Side-chain replacements in an antibody Fv against very short patch repair endonuclease

The target was very short patch repair endonuclease, a bacterial enzyme that nicks DNA at T:G mismatches. The site comprised a helical surface with neighboring loops and strand residues. All structures and binding outcomes below were computed, not measured.

Target sequence: MPDIVNKSKRKEMMAGIRSKNTRPELLIRQQLFARGFRYRLHRKDLPGKPDIILKRYNAVIFINGCFWHCHNCHLFKWPQTRQEFWEKKIMSNTLRDGKNYALLKENGWRVLVIWECSLKGKFKQDLSHLMSKIEQWIFSDSEYDNIQGIY

Starting Fv: VH: EVQLVESGPALVKPTQTLTLTCSFSGFSLSTSLVVVSWIRQPPGKALEWLALIAKDDDLDYITYSSSLKTRLTISKDTSKSQVVLTMTNMDPVDTATYYCARLSFLGRGRPIPLGLWGRGTLVTVSS VL: QPVLTQPPSASGTPGQRVTISCSGSSSIIGNDGISWYQQVPGTAPKLLIYGNNRRPSGVPDRFSGSKSATSASLAISGLQSEDEADYYCAAVDKILSGPTVFGGGTKLTVL

Co-folded model of the target and the binder:
């Protein structure tokens, strides 16, 4: 599989995975636990394999990389080579996201998407503020929402 | 140049099945992921999306308008560079110009627009 | 089904600026991009704006787009007689099974 991020960006991602406080998924889970939420991880039987499952609220949370999921933001850049390959891969991911969210809705799940750009980079949100938005959504009756960076 | 051309009958009787073909030139359905939607427009009225197909070795994605899904079938014939739409039980209210259109990246993120449209084909449903 | 609502008509005189609105729920309009299509009578629709405010090659810069949480707008500056057409906004519905939702269209008359 070709490396679609530059080497510097990849090092940041790998360092985050190895640090207890740098990985986006782990950070969000830790904050939710501290706020009193109890959740399940990675139910393989759910469409799209949501990152966080809050069964008590009929809610799932996806933490999406902005490149892999074709987010219209500063973190999405087309690779300089192999354009046809990347267009096909990104198009497939985009259509698959839509299918998975529709299936989740049909089964009674509420869906929140947290974009990578809200968690890191130039336009990231303050963590306390971001967690307040997530909590407000969990307690709402909204079927779908997404949270991105502040542009 | 990439082109889309719709073909099918100009006249269909009520209850009959409509079959429409979208033919492509300037690219290959066997080597590229081509995402095609069908859209219709009754005379003097708004555009209505009908169906979408994105199908290749790694992807099998088809979706239909929720109100019409029991009447629609969309398929892809890569050997003929064609996408086919079938609509059963035609009624005079289905009289419309039918378009096929391709979803295209234009070097940007979501959403992915309908960047290329065929010229349309008028289908009249009448006794 | 969620819908995109457009005024059925708009008008302006040559040289003026006209704005066409498109409203809907935040789940349809959200942070994803809105597209606009122009349809001259008797012809197929043509992509005019994508990603809220981007123009494909060949579309004059007097066409512009913008978006808020529940609304999108198409603006046409320096209105010309050939701009007389129907204009449709469109979005992708990520929750429902249809990938494209069209607005009802706005007939623009150039007086």
């Amino acid at each position: 599989m070709p490396d679609i991020v530059n080497k510097s960006k990849r090092k940041e991602m790998m360092a985050g995975i190895r640090s207890k406080n740098t990985r986006p998924e782990l950070l969000i889970r830790q904050q939710l636990f501290a706020r009193g939420f109890r959740y399940r991880l990675h139910r393989k039987d759910l469409p799209g394999k949501p990152d966080i499952i809050l069964k008590r609220y009929n809610a799932v949370i996806f933490i999406n990389g902005c490149f892999w999921h074709c987010h219209n933001c500063h973190l999405f850049k087309w690779p300089q080579t192999r354009q046809e390959f990347w267009e096909k891969k990104i198009m497939s991911n985009t259509l698959r996201d839509g299918k998975n969210y529709a299936l989740l809705k049909e089964n009674g799940w509420r869906v929140l998407v947290i974009w990578e750009c809200s968690l890191k980079g130039k336009f990231k949100q303050d963590l306390s503020h971001l967690m307040s938005k997530i909590e407000q959504w969990i307690f709402s009756d909204s079927e779908y929402d997404n949270i991105q960076g502040i542009y | 140049e990439v082109q889309l051309v719709e073909s099918g009958p100009a006249l269909v009787k009520p209850t009959q099945t409509l079959t429409l073909t979208c033919s492509f030139s300037g690219f290959s359905l066997s080597t590229s992921l081509v995402v095609v939607s069908w859209i219709r427009q009754p005379p003097g009225k708004a555009l209505e999306w009908l169906a979408l197909i994105a199908k290749d070795d790694d992807l099998d994605y088809i979706t239909y308008s929720s109100s019409l899904k029991t009447r629609l079938t969309i398929s892809k014939d890569t050997s003929k560079s064609q996408v086919v739409l079938t609509m059963t039980n035609m009624d005079p209210v289905d009289t419309a110009t039918y378009y096929c259109a391709r979803l295209s990246f234009l070097g940007r993120g979501r959403p992915i627009p309908l960047g290329l449209w065929g010229r349309g084909t008028l289908v009249t449903v009448s006794s | 089904q969620p819908v995109l609502t457009q005024p059925p008509s708009a008008s302006g005189t040559p040289g003026q600026r006209v704005t066409i609105s498109c409203s809907g729920s935040s789940s349809i309009i959200g942070n994803d991009g809105i597209s606009w299509y122009q349809q001259v009578p008797g012809t197929a629709p043509k992509l005019l704006i994508y990603g809220n405010n981007r123009r494909p090659s060949g579309v004059p810069d007097r066409f512009s787009g913008s978006k808020s949480a529940t609304s999108a707008s198409l603006a046409i500056s320096g209105l010309q007689s050939e701009d007389e057409a129907d204009y449709y906004c469109a979005a992708v519905d990520k929750i429902l099974s249809g990938p494209t939702v069209f607005g009802g269209g706005t007939k623009l008359t150039v007086l």

Numbering is sequential along each chain. Binder residues are marked heavy or light, and unmarked residues belong to the target. Initially, the heavy-chain loops covered the helix around M91 and L95 and reached C70 and W78, while the light chain met K105, Y144, N146 and Q148. Each design was made from and compared with the current lead, the best design up to that point.

1. Light L96→F replaced a CDR-L3 leucine that only grazed A102. The binder bearing it was predicted to engage the target less tightly than the starting Fv, which remained the lead. The phenylalanine found no steady partner, and heavy-chain packing rearranged, with heavy L59 leaving S92 and heavy Y61 leaving L95. In this pose, the larger ring apparently disturbed the fit without contributing to it.

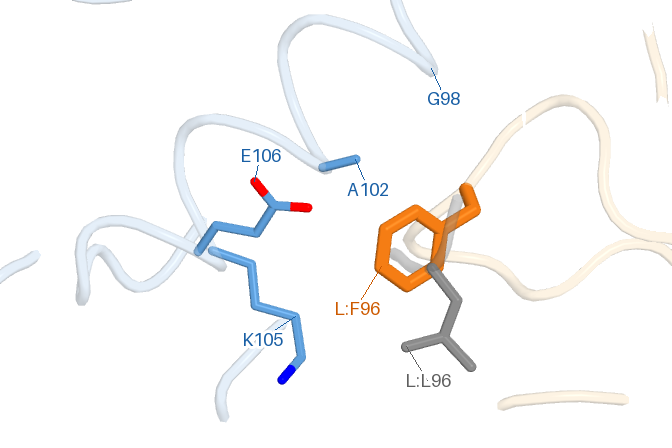
Light L96→F near G98, A102 and K105, with the old side chain gray, the new one orange and target residues blue. Here and below, any dashes link polar atoms that lie close in one sampled model; the text counts only contacts that most of the models share.

2. Heavy A54→L/heavy L103→E/light R54→S changed residues in marginal contact with L95, M91 and N72, respectively. In short, predicted binding was far worse, and the design was dropped. No reliable pose emerged, so contacts could not explain the loss. A carboxylate beside hydrophobic M91 or crowding near L95 may have contributed.

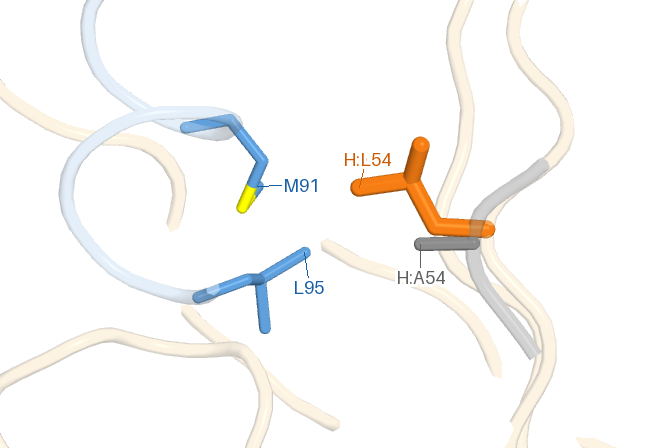
Heavy A54→L near M91 and L95, with the variant laid onto the earlier pose.

3. Heavy F105→L removed a CDR-H3 ring that lay against C70, W78, E87, I90 and M91. With leucine swapped in, the Fv became a weaker predicted binder and was set aside. Leucine kept only the M91 contact. The broad aromatic ring was probably needed to span the gap between the target's loop and helix.

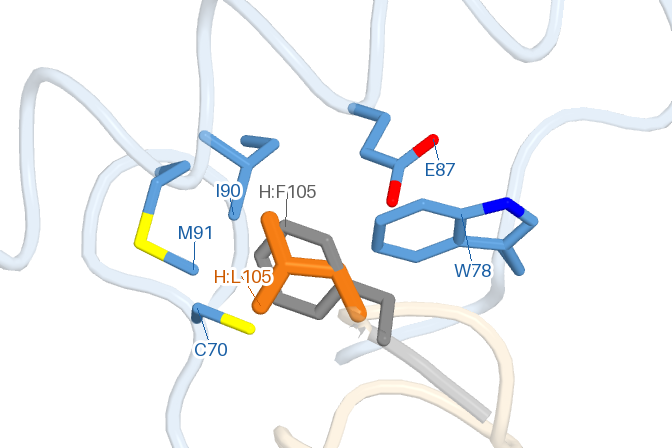
Heavy F105→L among C70, W78, E87, I90 and M91.

4. Heavy L33→I/heavy D60→E/light I95→W altered a leucine resting on K88 and M91, an aspartate at the edge of K99, and an isoleucine against K105 and Y144. The predicted effect on binding was favorable, and this design became the current lead. The pose shifted, with light W95 lying across G98, Y101, A102 and Y144, and heavy I33 adding L95. Heavy E60 stayed peripheral, while heavy D56 exchanged its K88 salt bridge for a hydrogen bond to S92. The small G98 and A102 plausibly left room for an indole beside the target's tyrosines, although no replacement was isolated.

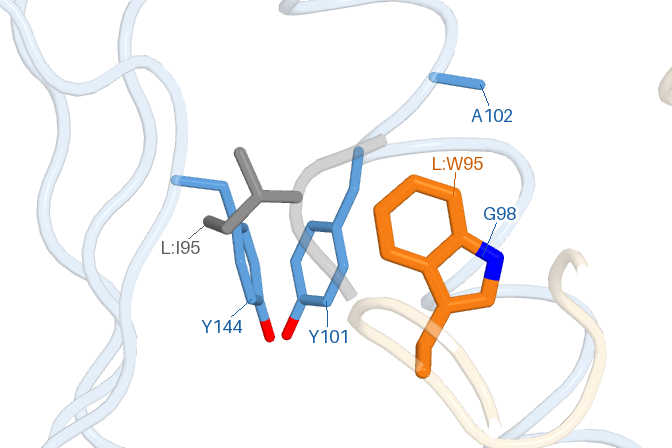
Light I95→W beside G98, Y101, A102 and Y144, with the old binder laid onto the new pose.

5. Heavy K55→P/heavy D56→Y/heavy E60→D all fell in CDR-H2. The aspartate had hydrogen-bonded to S92 and leaned on L95, while the lysine and glutamate brushed L95 and K99, respectively. This binder was predicted to engage the target far less tightly than the current lead and was discarded. Proline met L95, tyrosine reached R96 and K99 and hydrogen-bonded to N100, and heavy D60 had no steady partner. Heavy L59 lost L95 and R96, suggesting that the new contacts came at the cost of the loop's existing fit.

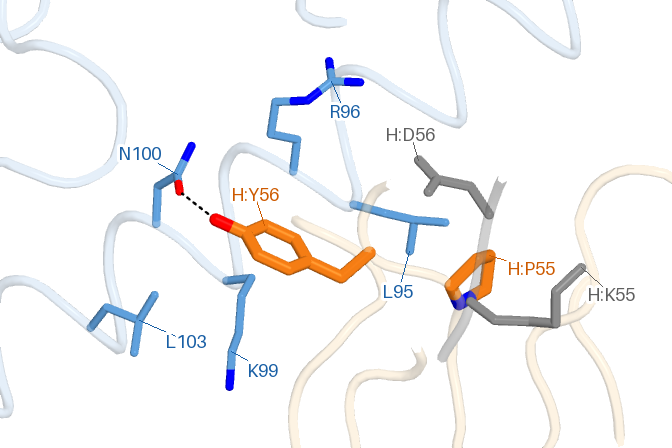
Heavy K55→P/heavy D56→Y near L95, R96, K99 and N100, with the old binder laid onto the new pose.

6. Heavy L59→Y/light S97→L replaced a CDR-H2 leucine seated on L95 and R96 and a CDR-L3 serine that skimmed T94 and L95. The prediction, briefly put, was much worse, and the lead stood. Tyrosine contacted R96 and K99 but not L95, while the new leucine settled against T94 and L95. Heavy Y61 lost G98, and light D32 lost its backbone hydrogen bond to N72. The bulkier tyrosine may have unsettled CDR-H2, but the two effects could not be separated.

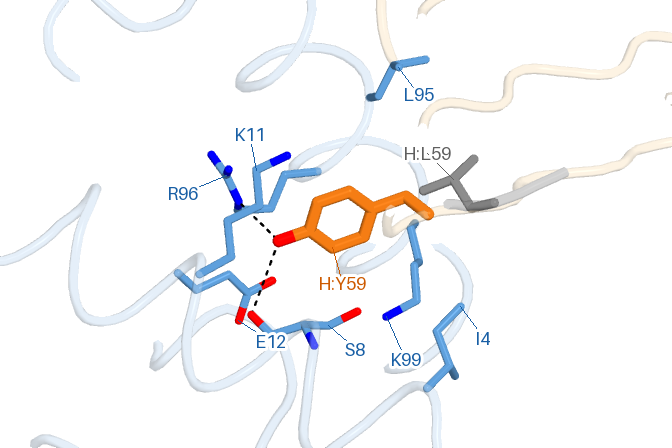
Heavy L59→Y with target residues including L95, R96 and K99.

7. Heavy Y61→K/heavy R108→K changed a tyrosine covering L95, G98 and K99 and an arginine loosely adjoining W78, Q83 and E87. Swapping in the lysines gave a weaker predicted binder, which was not kept. Heavy K61 made no lasting contact, heavy K108 only grazed W78, and heavy G109 lost its hydrogen bond to W78. A flexible cation near K99 was probably a poor substitute for a ring lying on the helix, though it was not tested alone.

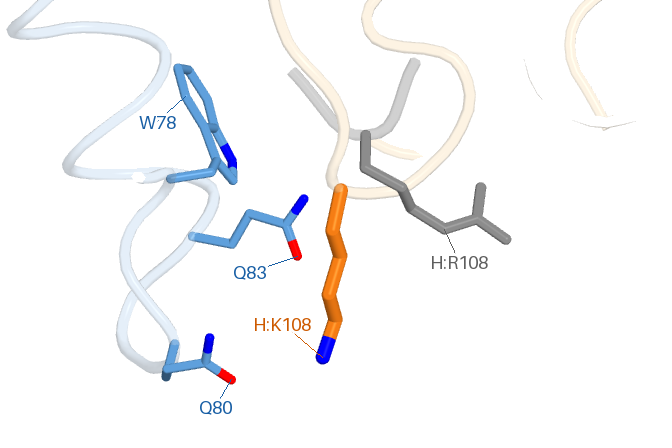
Heavy R108→K near W78, Q80 and Q83.

8. Heavy L59→Y/heavy G109→A replaced the leucine on L95 and R96 and a CDR-H3 glycine whose backbone hydrogen-bonded to W78 and E87. The computed effect on binding was unfavorable, leaving the lead unchanged. Tyrosine touched only K99, and alanine kept only the W78 bond. As in design 6, the heavy Y61 contact with G98 and the light D32 bond to N72 disappeared, pointing to the shared tyrosine as a likely liability.

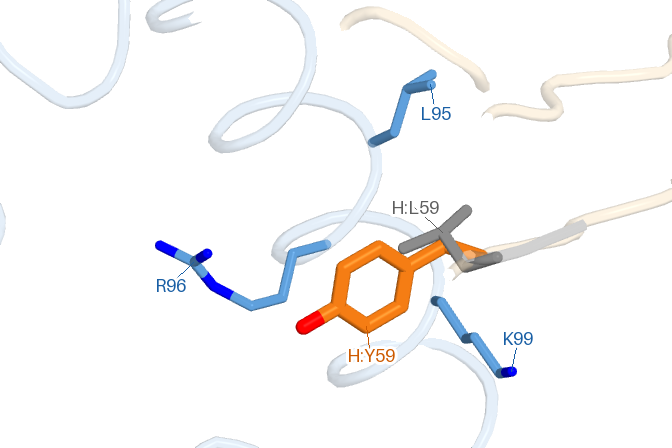
Heavy L59→Y beside L95, R96 and K99.

9. Light L96→V/light S97→Y altered a leucine that by now rested on M91 and T94, along with the serine bordering T94 and L95. The resulting binder was predicted to hold the target less tightly than the current lead and was dropped. Tyrosine lay against T94 and L95 and hydrogen-bonded to T94, but valine had no steady contact, and light D32 again lost N72. The shorter valine may have surrendered more than the tyrosine supplied.

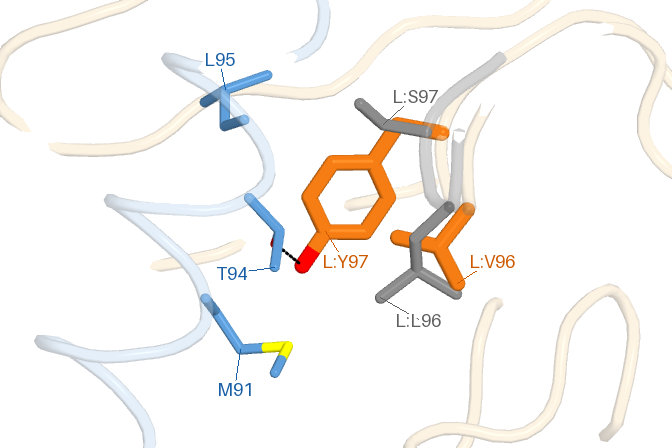
Light L96→V/light S97→Y near M91, T94 and L95.

10. Heavy I33→K/light N31→P changed a CDR-H1 isoleucine against K88, M91 and L95 and a CDR-L1 asparagine just touching N146. In sum, predicted binding was far worse, and neither replacement was retained. The complex could not be modelled with confidence, so any explanation was tentative. Lysine would have brought positive charge to a hydrophobic patch beside K88, and proline could have distorted its loop.

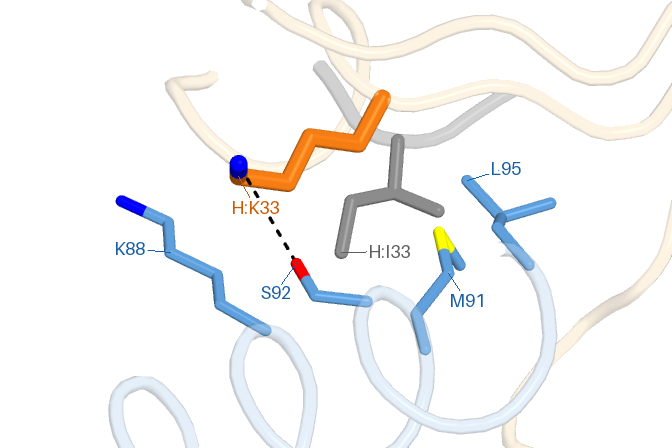
Heavy I33→K with K88, M91, S92 and L95.

11. Heavy G109→N/light S97→F replaced the glycine bonded to W78 and E87 and the serine at the margin of T94 and L95. With both swapped in, the Fv ended up a stronger predicted binder and became the current lead. Phenylalanine covered T94 and L95, and asparagine kept the backbone bond to W78. Neighboring heavy R108 gained hydrogen bonds to the W78 backbone and contact with Q80. Added nonpolar burial, closer loop pairing or both presumably outweighed the packing lost elsewhere, including that of light W95 on A102.

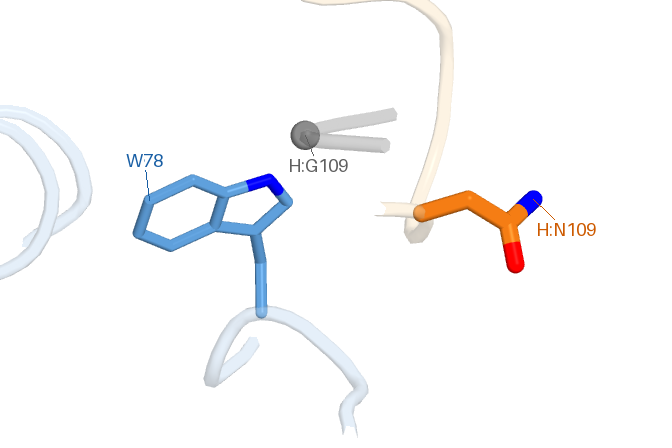
Heavy G109→N beside W78, with the old binder laid onto the new pose.

12. Heavy D56→Y/light F97→V changed an aspartate against L95 and the phenylalanine on T94 and L95. Evaluated for predicted binding, the pair was unfavorable and was not carried forward. Tyrosine met K88 instead of L95, while valine still reached T94 and L95. Heavy I33 lost L95, and heavy R108 lost its bonds to the W78 backbone. These losses, perhaps with valine's smaller surface, seemed to exceed the packing gained elsewhere.

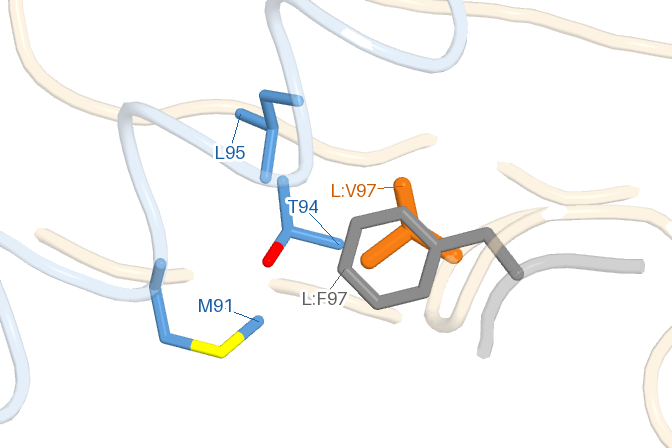
Light F97→V near M91, T94 and L95.

13. Heavy E60→R/heavy R110→N/light F97→Q replaced a glutamate on the fringe of L95 and K99, an arginine lying along C70, N72 and F76, and the ring on T94 and L95. This binder was predicted to engage the target far less tightly than the current lead and was discarded. There was no dependable pose to inspect. Repulsion near K99, shorter reach toward the C70 loop and a polar amide beside L95 were all possible causes.

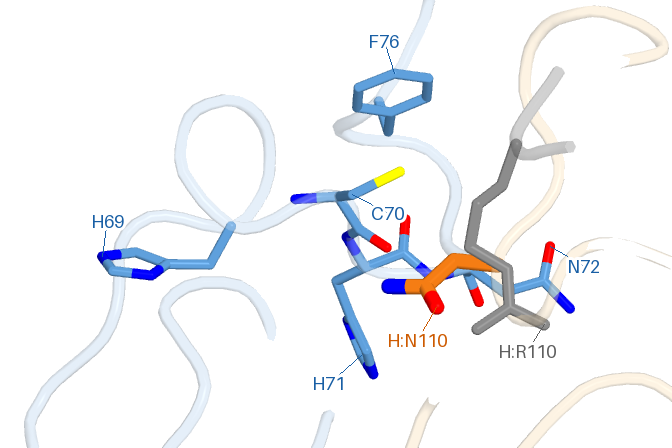
Heavy R110→N near C70, N72 and F76, with the variant laid onto the earlier pose.

14. Heavy L103→M/heavy N109→Q/light W95→Y altered a leucine grazing M91, the asparagine bonded to W78, and a tryptophan then resting on T94 and G98. Put simply, modelled binding was much worse, and the lead stood. Methionine reached M91 and glutamine kept the backbone bond, but tyrosine only skimmed G98, A102 and K105. The pose shifted, separating heavy Y61 from G98 and heavy F105 from W78. Losing the indole may have removed an anchor, although the other replacements could have shared responsibility.

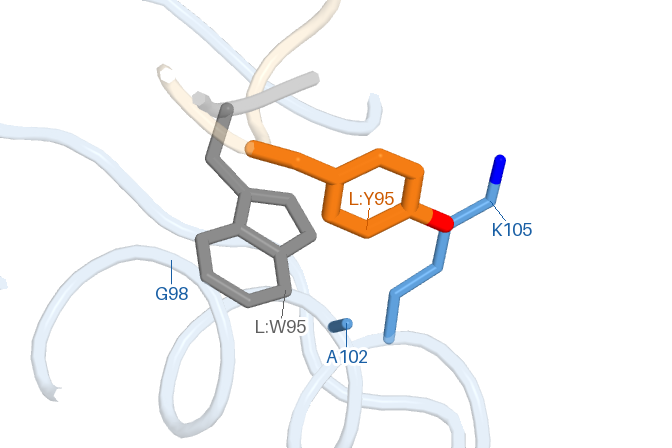
Light W95→Y near G98, A102 and K105, with the old binder laid onto the new pose.

15. Heavy I33→L restored the starting residue where isoleucine touched M91 and L95. With leucine swapped in, the Fv was predicted to bind about as well as the current lead, so isoleucine stayed. Leucine kept M91 but not L95, and light K94 lost a backbone hydrogen bond to N146. Either aliphatic isomer appeared adequate, hinting that the gain in design 4 owed more to its other replacements.

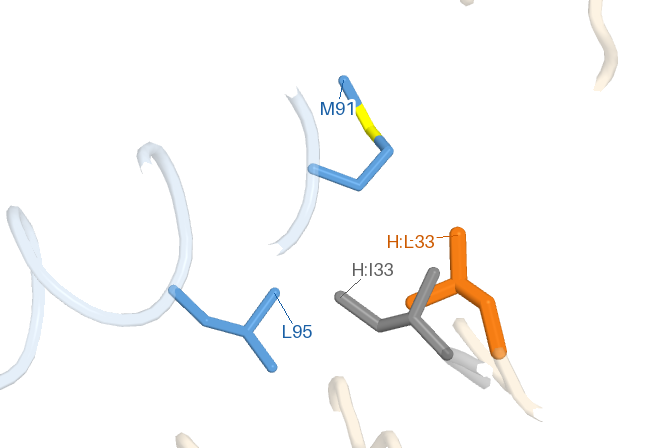
Heavy I33→L beside M91 and L95.

16. Heavy R108→Q/light G51→L replaced the arginine that bonded to the W78 backbone and leaned on Q80, plus a CDR-L2 glycine scarcely touching N72. The predicted effect on binding was unfavorable, and the design was set aside. Glutamine merely brushed W78. Leucine reached N72, but heavy R110 lost that residue and heavy P111 lost W78. A looser fit between CDR-H3 and the target loop was a plausible cause, to which either replacement could have contributed.

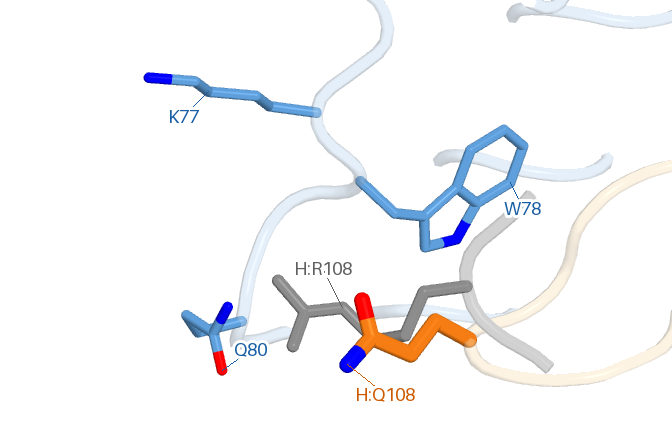
Heavy R108→Q near K77, W78 and Q80.

17. Light L96→F repeated the replacement of design 1, with the leucine now lying against M91 and T94. The binder bearing it was predicted to engage the target more tightly than the current lead and took its place. Phenylalanine kept both contacts, heavy A54 and heavy Y61 gained L95, and heavy L59 gained K99, although light K94 lost its bond to N146. The contrast with design 1 probably reflected the intervening replacements and pose shift, which had given this position a surface for a larger ring to cover.

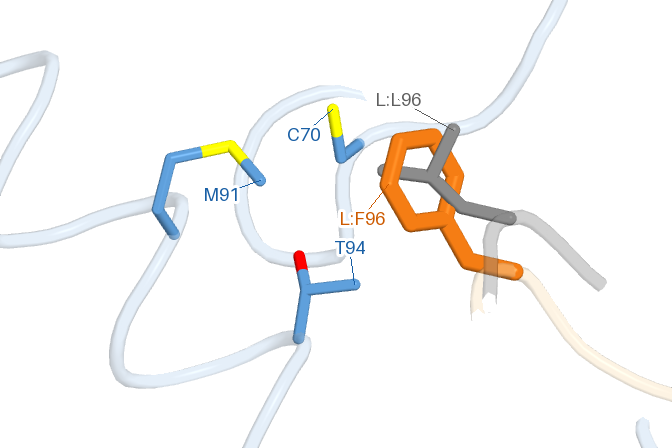
Light L96→F beside C70, M91 and T94.

Design 17 was the best overall, with a confidently modelled interface and far better predicted binding than the starting Fv. It carried heavy L33→I/heavy D60→E/heavy G109→N/light I95→W/light L96→F/light S97→F.

Final Fv: VH: EVQLVESGPALVKPTQTLTLTCSFSGFSLSTSIVVVSWIRQPPGKALEWLALIAKDDDLEYITYSSSLKTRLTISKDTSKSQVVLTMTNMDPVDTATYYCARLSFLGRNRPIPLGLWGRGTLVTVSS VL: QPVLTQPPSASGTPGQRVTISCSGSSSIIGNDGISWYQQVPGTAPKLLIYGNNRRPSGVPDRFSGSKSATSASLAISGLQSEDEADYYCAAVDKWFFGPTVFGGGTKLTVL

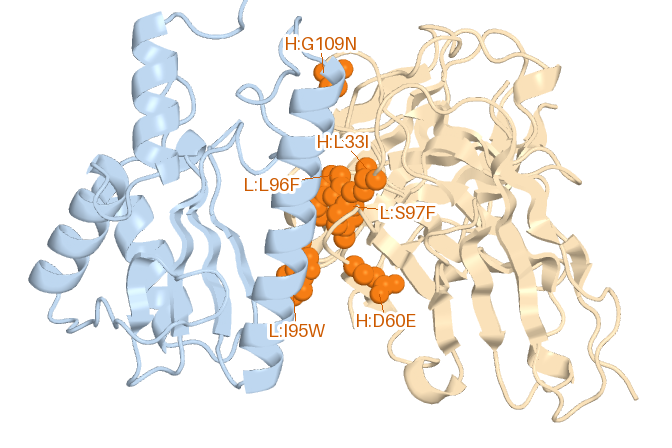
The final complex, with the target pale blue, the binder pale orange and side chains that differ from the start as orange spheres.

The predictions favored broad nonpolar coverage of the target helix from M91 to A102. In CDR-L3, this meant light W95 over G98, Y101, A102 and Y144, with light F96 and light F97 around M91 and T94. Of these, only light F96 was tested alone, and it helped only once its position faced M91 and T94. The heavy chain completed the surface with isoleucine or leucine at position 33, leucine at 59, tyrosine at 61 and phenylalanine at 105, the last bridging M91 and W78. Along the target loop from C70 to Q80, the favored arrangement combined the long side chains of heavy R108 and heavy R110 with backbone hydrogen bonds to W78 from heavy R108 and heavy N109.

The predictions argued against trading the ring of heavy F105 for leucine. On the less direct evidence of combined replacements, they also disfavored tyrosine at heavy 56 or 59, new charges at heavy 33, 61 or 103, proline at heavy 55 or light 31, shorter substitutes for heavy R108 or heavy R110, and smaller side chains at light 95 to 97. New contacts tended to accompany better predicted binding only when the fit along both the helix and the W78 loop was largely preserved.